# Substitutions in a minibinder against a DUF1840 protein

The target is a DUF1840 domain-containing protein from Rhodocyclaceae. Its site combines strands bearing hydrophobic side chains, a loop of mostly small residues, and an arginine-rich helical stretch.

Target sequence: MIVKFQSVATADIITFADVARVLLKILGKEPTARGVIVPEDMTEALARLAALCHKEGESAEAAPDSGVGVEAHELVALSQRVQPFIRMFDRAHLAGKPVTWTAAKDFYED

Starting binder, 64 residues in three helices with connecting loops: STEEEVEAYFEEKLPDIREAFKDNGFDDVDEAEKLLESILRSNIRKFPDDIEFYYDMLNALLGR

Predicted starting complex, target first:
């Protein structure tokens, strides 16, 4: 299943539901069929995503503030795919615009 | 141009992209490929100068 992330500030991103689930969990969001990340949350979102990039160079282990309830292999998989999201959140934050996501249905883990 | 470079990269990586769709449970890889191509063209139309974003988006699908 594909999940699409959109903002008026950037081009759209599509990703797989398994990747999107981990991303949203790290951001403290539920993997619902649609949702929003408001500009006020983007400073913390960017910090959490940037921490994944540092861990790729050092260790796959979770930092204290990131990935509560996320397994190490899930963090590694997300860290390899995070760059377009960092660009999207950075641009949306600078523009003061939200990021939204849509999917065909809720994508909770079975 | 951005469009030409991104299109060339898409065509180069297409076998790997199709494999990624298969690995993620897509039965109709041809339909998934058409969807991705449509989204990519729409993206380039909206933001024609953002080549690095489009490379990052395609690489994220590949896990690179």
């Amino acid at each position: 299943m594909i999940v699409k992330f959109q903002s008026v500030a950037t081009a759209d991103i599509i990703t797989f539901a398994d990747v999107a689930r981990v991303l949203l969990k790290i951001l403290g969001k539920e993997p619902t069929a649609r949702g929003v990340i408001v500009p006020e949350d983007m400073t913390e979102a960017l910090a959490r995503l940037a921490a994944l990039c540092h861990k790729e160079g050092e260790s796959a282990e979770a930092a204290p503030d990131s990935g509560v309830g996320v397994e190490a292999h899930e963090l590694v998989a997300l860290s390899q795919r995070v760059q377009p999201f960092i660009r999207m959140f950075d641009r949306a934050h600078l523009a003061g615009k939200p990021v939204t996501w849509t999917a065909a249905k809720d994508f909770y883990e079975d | 141009s951005t469009e030409e470079e991104v299109e060339a990269y898409f065509e180069e990586k297409l076998p790997d992209i199709r494999e990624a769709f298969k690995d993620n449970g897509f039965d109709d890889v041809d339909e998934a490929e058409k969807l991705l191509e449509s989204i990519l063209r729409s993206n380039i139309r909206k933001f024609p100068d953002d080549i690095e974003f489009y490379y990052d988006m395609l690489n994220a699908l590949l896990g690179r």

Every structure and binding outcome here comes from computation, and none is measured. Each variant is built on the baseline, meaning the best design so far, and compared with it.

## 1. Phe47Tyr

Binder Phe47, in the loop after helix 2, rests against target Ala9, Thr10 and Ala11. Phe47Tyr is predicted to be an affinity-reducing change.

Tyrosine keeps those contacts and adds hydrogen bonds to the backbone of target Val8, Ala9 and Thr10. These may not repay the cost of stripping water from the hydroxyl. Phe47 stays.

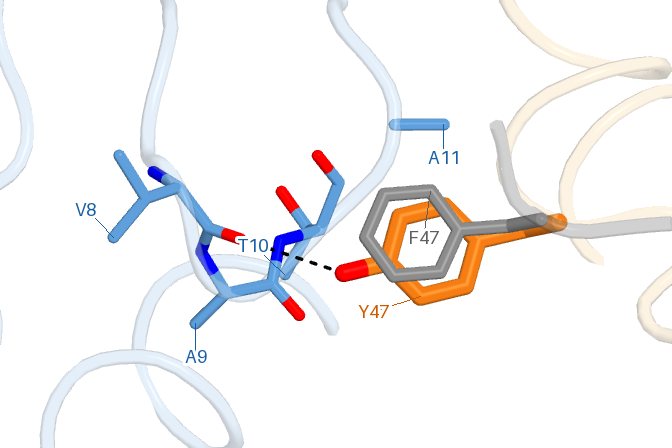
Phe47Tyr beside target Val8, Ala9, Thr10 and Ala11, with the old side chain gray, the new one orange and target residues blue. The close-ups each come from a single predicted structure, whose polar contacts are dashed; the discussion ignores those that don't recur across predictions.

## 2. Phe47Trp

The same phenylalanine, lying along target Ala9 to Ala11, becomes tryptophan. Following Phe47Trp, the binder is expected to bind about as strongly as before.

The indole covers the same residues and hydrogen bonds to the target's Thr10 backbone. A larger ring seems to fit without adding much, so the baseline is unchanged.

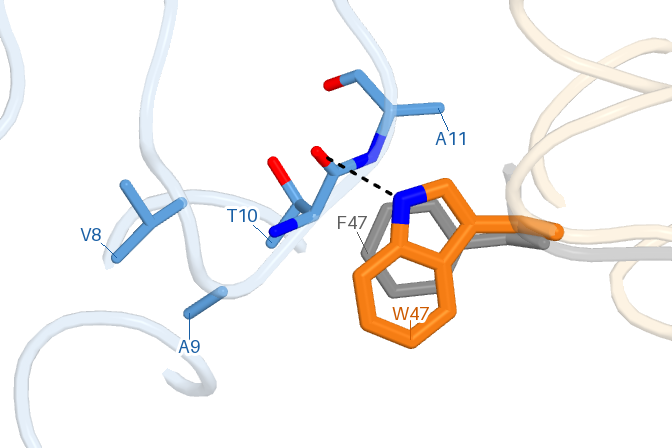
Phe47Trp beside target Val8, Ala9, Thr10 and Ala11.

## 3. Phe26Pro

Binder Phe26, in the loop after helix 1, touches target Met1, Ile2 and Phe16. With Phe26Pro installed, the design is modelled as a roughly equivalent binder.

Proline reaches only target Ile2, and binder Ile39 leaves target Ile14. Gains nearby may compensate: binder Phe21 meets target Ile2, and binder Gly25 forms a backbone-to-backbone hydrogen bond with target Met1. The substitution is not kept.

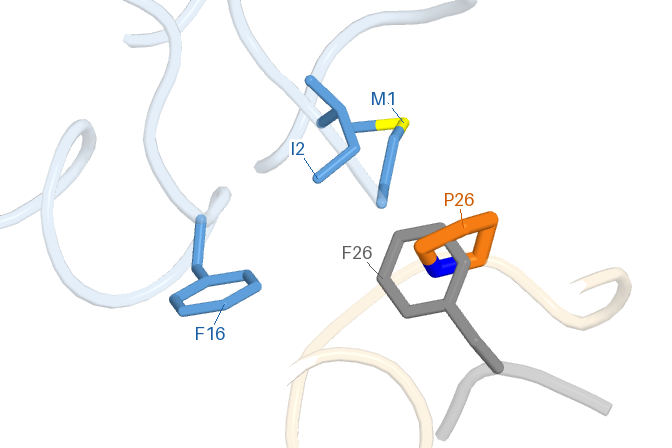
Phe26Pro with target Met1, Ile2 and Phe16.

## 4. Phe47Asn + Phe53Tyr

Binder Phe47 covers target Ala9 to Ala11, while Phe53, on binder helix 3, meets target Ala11, Ile13 and Arg87. In the double mutant, predicted binding is greatly diminished.

Asn47 retains only target Thr10. Tyr53 keeps its neighbours and hydrogen bonds to the target's Ala11 backbone. Lost ring coverage at 47 is a plausible cause, but the hydroxyl at 53 could also contribute. Both are dropped.

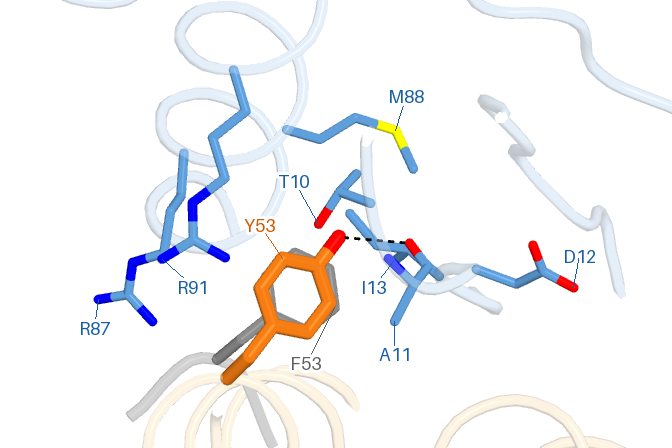
Phe53Tyr among target Ala11, Ile13, Arg87 and their neighbours.

## 5. Phe53Met

Methionine replaces the binder ring that lies against target Ala11, Ile13 and Arg87. Phe53Met appears beneficial to predicted binding.

Met53 contacts target Ile13, Pro84 and Arg87. Its flexible, unbranched chain may follow the surface between the target's strand and helix better than a rigid ring. This variant becomes the baseline.

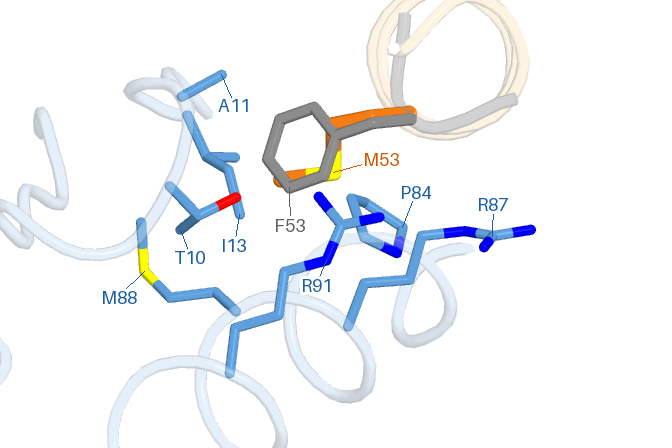
Phe53Met among target Ala11, Ile13, Pro84 and Arg87.

## 6. Met57Asn + Arg64Leu

Met57, on binder helix 3, leans on target Ile13, and the binder's terminal Arg64 only grazes target Gln80. With Met57Asn + Arg64Leu under evaluation, the computed result is a looser binder than the baseline.

Asn57 keeps target Ile13 and hydrogen bonds to the Ile14 backbone, while Leu64 remains peripheral. Binder Glu52 and Leu61 gain contact with target Arg87 and Thr15 respectively, and binder Asp56 loses target Gln83. Reduced hydrophobic bulk at 57 may be responsible, though neither substitution is isolated. Neither is kept.

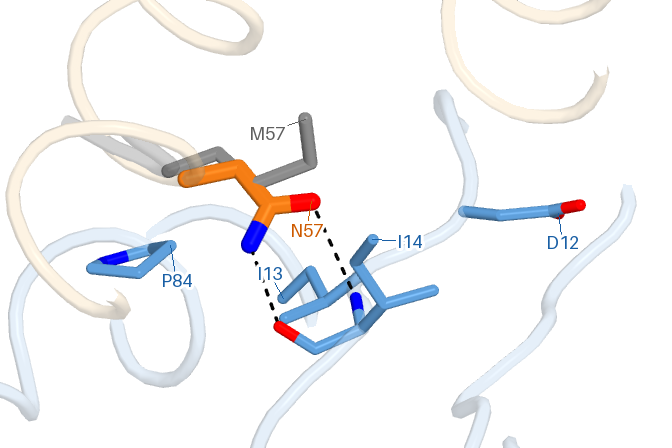
Met57Asn near target Asp12, Ile13, Ile14 and Pro84.

## 7. Lys46Arg

Lys46, on binder helix 2, pairs with target Asp12 in the starting model but has no consistent partner in the current baseline. Lys46Arg is predicted to be an affinity-enhancing change.

Arginine forms a salt bridge with target Asp12 and hydrogen bonds to the backbone of target Ser7 and Thr10. The charge is unchanged, so the gain likely comes from the broad guanidinium group, which can engage several acceptors at once. Arg46 joins the baseline.

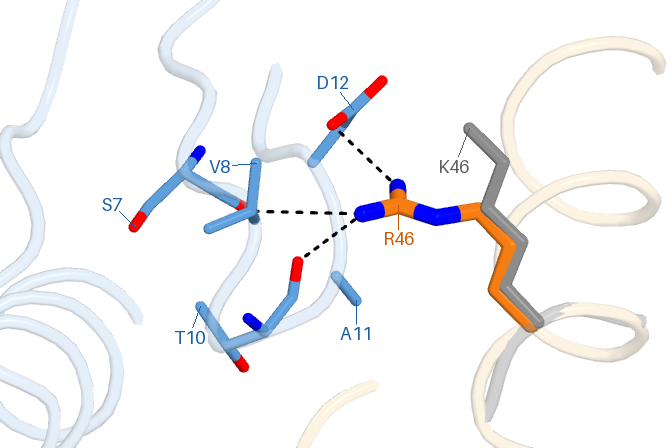
Lys46Arg beside target Ser7, Thr10 and Asp12.

## 8. Ile44Ala

Ile44, also on binder helix 2, makes no lasting contact with the target. Following Ile44Ala, the binder is expected to bind far more weakly.

Ala44 likewise stays off the interface. Binder Ala20 loses target Phe16, while binder Glu52 and Met53 gain contact with target Arg87 and Met88 respectively. These shifts hardly explain so large a loss. Isoleucine may brace the binder's own fold, and it is retained.

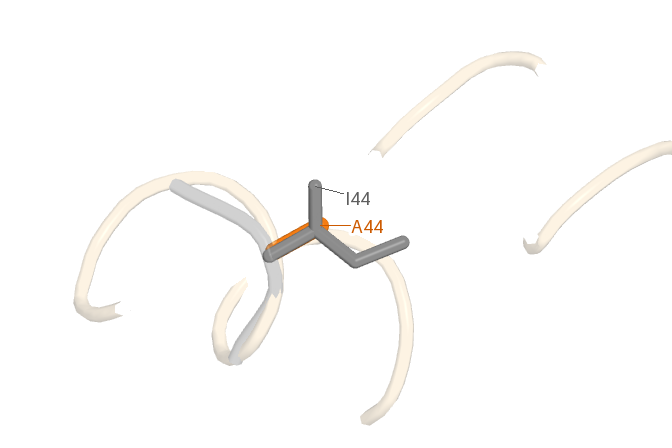
Ile44Ala, with no target residue near enough to be drawn.

## 9. Ala20Val + Tyr54Met

Ala20, on binder helix 1, touches target Phe16, and Tyr54, on binder helix 3, touches target Ala11. With both substitutions installed, the design is modelled as an inferior binder.

Val20 still meets target Phe16, Met54 only brushes target Ala11, and binder Met53 picks up target Met88. The lost ring could matter, as could valine's lower preference for helices. The pair is discarded.

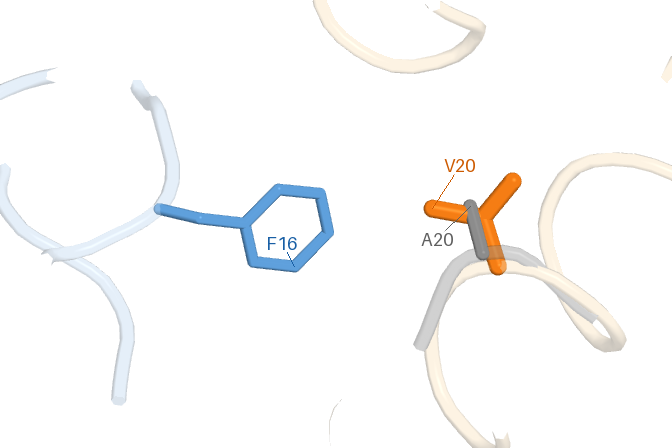
Ala20Val next to target Phe16.

## 10. Met53Leu

Binder Met53 sits against target Ile13, Pro84 and Arg87. In the Met53Leu mutant, computed binding is sharply diminished.

Leucine makes only glancing contact with target Thr10, Ala11, Ile13, Arg87 and Arg91. Hydrophobicity alone seems insufficient, and the shorter, branched chain probably cannot settle where methionine does. Met53 stays.

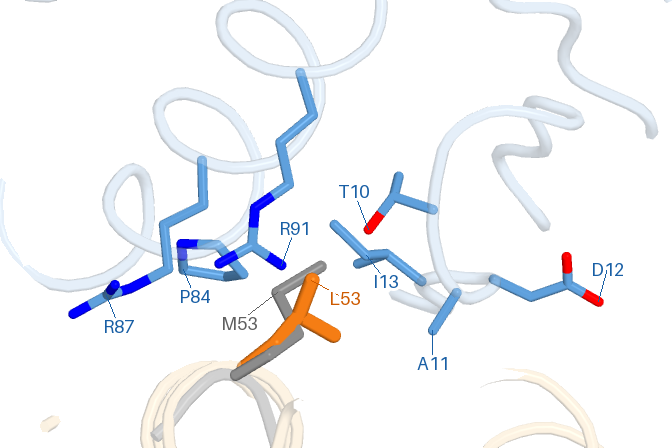
Met53Leu among target Ala11, Ile13, Pro84 and Arg87.

## 11. Phe21Trp

Phe21, on binder helix 1, lies against target Phe16. Phe21Trp appears strongly detrimental to predicted binding.

Tryptophan touches the same residue, so the contacts offer no explanation. The bulkier ring may crowd the binder's own helices. Phe21 is retained.

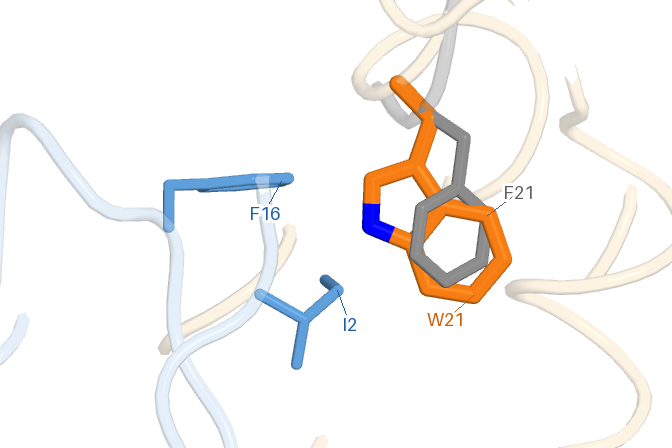
Phe21Trp with target Ile2 and Phe16.

## 12. Phe26Val + Met57His

Binder Phe26 covers target Met1, Ile2 and Phe16, and binder Met57 meets target Ile13. With Phe26Val + Met57His under evaluation, the computed result is a tighter binder than the baseline.

Val26 keeps target Ile2 and Phe16, and the backbone of binder Gly25 hydrogen bonds to that of target Met1. His57 contacts target Ile13 and Ile14 and hydrogen bonds to the latter's backbone. Binder Ala20 and Ile39 lose target Phe16 and Ile14 respectively.

Histidine may suit this strand by combining a ring surface with a polar group. However, similar hydrogen bonds appear without a net gain in variants 3 and 6, and neither substitution can take sole credit. Both are carried forward.

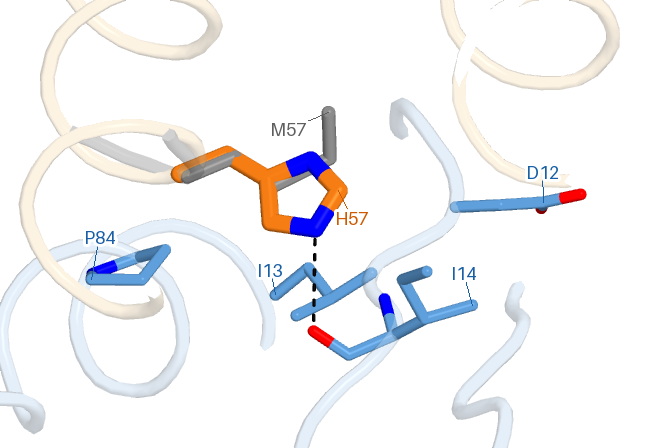
Met57His near target Asp12, Ile13, Ile14 and Pro84.

## 13. Asp56Glu

Asp56, on binder helix 3, nestles against target Gln83 and Pro84 and forms a salt bridge with target Arg87. Asp56Glu is predicted to be an affinity-reducing change.

Glutamate keeps only the salt bridge. Binder Met53 also loses target Pro84, and binder Ala60 loses its backbone hydrogen bond to target Arg81. The extra methylene may nudge the two helices apart. Asp56 stays.

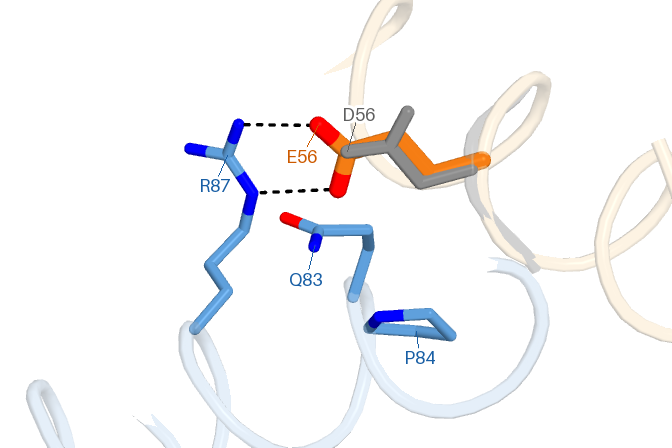
Asp56Glu facing target Gln83, Pro84 and Arg87.

## 14. Asp56Asn

The same aspartate, set against target Gln83, Pro84 and Arg87, becomes a neutral amide of similar size. Following Asp56Asn, the binder is expected to bind more weakly.

Asn56 holds only target Pro84. Binder Asp50 now pairs with target Arg87, and the hydrogen bond from binder Ala60 to target Arg81 is again lost. Together with variant 13, this suggests that both charge and length matter at 56. The baseline stands.

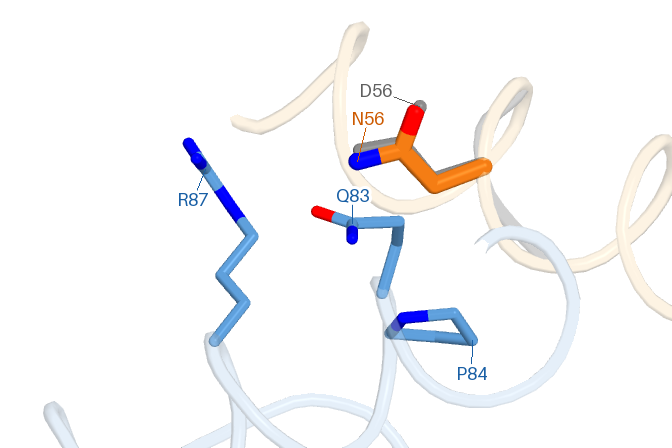
Asp56Asn facing target Gln83, Pro84 and Arg87.

## 15. Asp50Lys + His57Ile

Binder Asp50, in the loop before helix 3, forms a salt bridge with target Arg91, while binder His57 engages target Ile13 and Ile14. With both substitutions installed, the design is modelled as a far inferior binder.

Lys50 puts a positive charge near target Arg91. Ile57 touches target Ile13 and Pro84, but its side chain cannot hydrogen bond. Binder Met53 loses target Pro84, binder Ala60 loses its bond to target Arg81, and target Met1 switches from binder Gly25 to Asn24. Charge repulsion and the lost bond to the strand may both contribute. Neither substitution is kept.

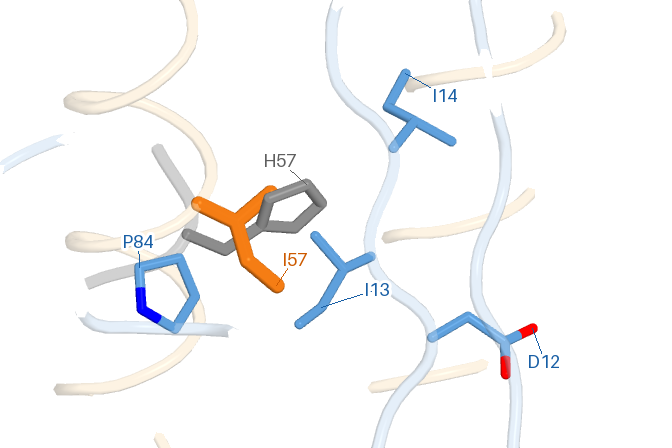
His57Ile near target Asp12, Ile13, Ile14 and Pro84.

## 16. Ala60Ser

Ala60, on binder helix 3, abuts target Arg81 and Pro84, and its backbone hydrogen bonds to that arginine. In the Ala60Ser mutant, predicted binding is essentially preserved.

Serine keeps these interactions and adds a hydrogen bond to the target's Arg81 backbone, perhaps just offsetting the cost of desolvating its hydroxyl. Ala60 stays.

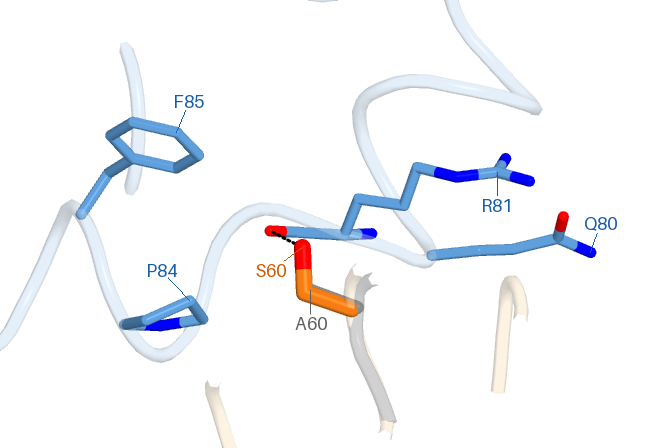
Ala60Ser beside target Gln80, Arg81, Pro84 and Phe85.

## The resulting design

The best design carries Phe26Val + Lys46Arg + Phe53Met + Met57His. It is predicted to bind far better than the start, and its interface is modelled with confidence.

Final sequence: STEEEVEAYFEEKLPDIREAFKDNGVDDVDEAEKLLESILRSNIRRFPDDIEMYYDHLNALLGR

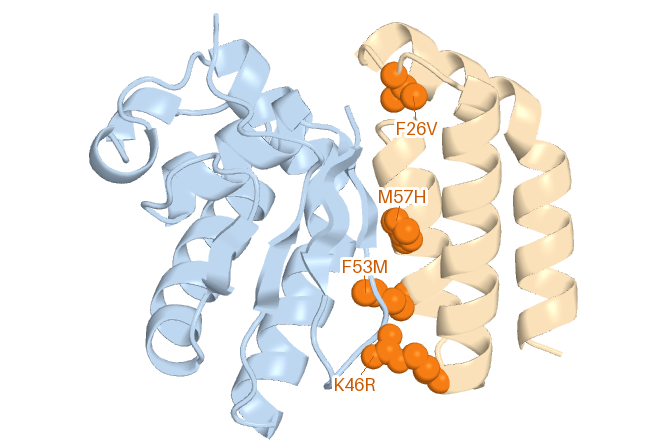
The whole final complex, with the target pale blue, the binder pale orange and side chains that differ from the start as orange spheres.

## What this target wants from a binder

On the target's strands, the predictions favor hydrophobic cover for Ile2, Ile14 and Phe16, supplied by binder Phe21, Val26, Leu36 and Leu61. Position 21 prefers phenylalanine to tryptophan, while 26 tolerates smaller residues. Binder His57, which hydrogen bonds to the target's Ile14 backbone, is favored in combination with Val26.

At the target's loop, they favor arginine at binder 46 to engage both target Asp12 and the nearby backbone. Binder Asn43 also holds this loop, though it is never varied. Phenylalanine suits binder 47, with tryptophan about equal and tyrosine worse.

Along the target's helix, they favor flexible methionine at binder 53, short and charged aspartate at 56, and either alanine or serine at 60. Binder Asp50 and Glu52 add acidic partners for target Arg91 and Arg87.

The predictions argue against leucine at binder 53, lengthening or neutralizing Asp56, and trimming Ile44 to alanine, even though it lies off the interface. Positive charge near target Arg91 is also suspect, though seen only in a paired substitution. An added hydrogen bond is not enough to expect tighter binding, since several variants gain one and fare no better.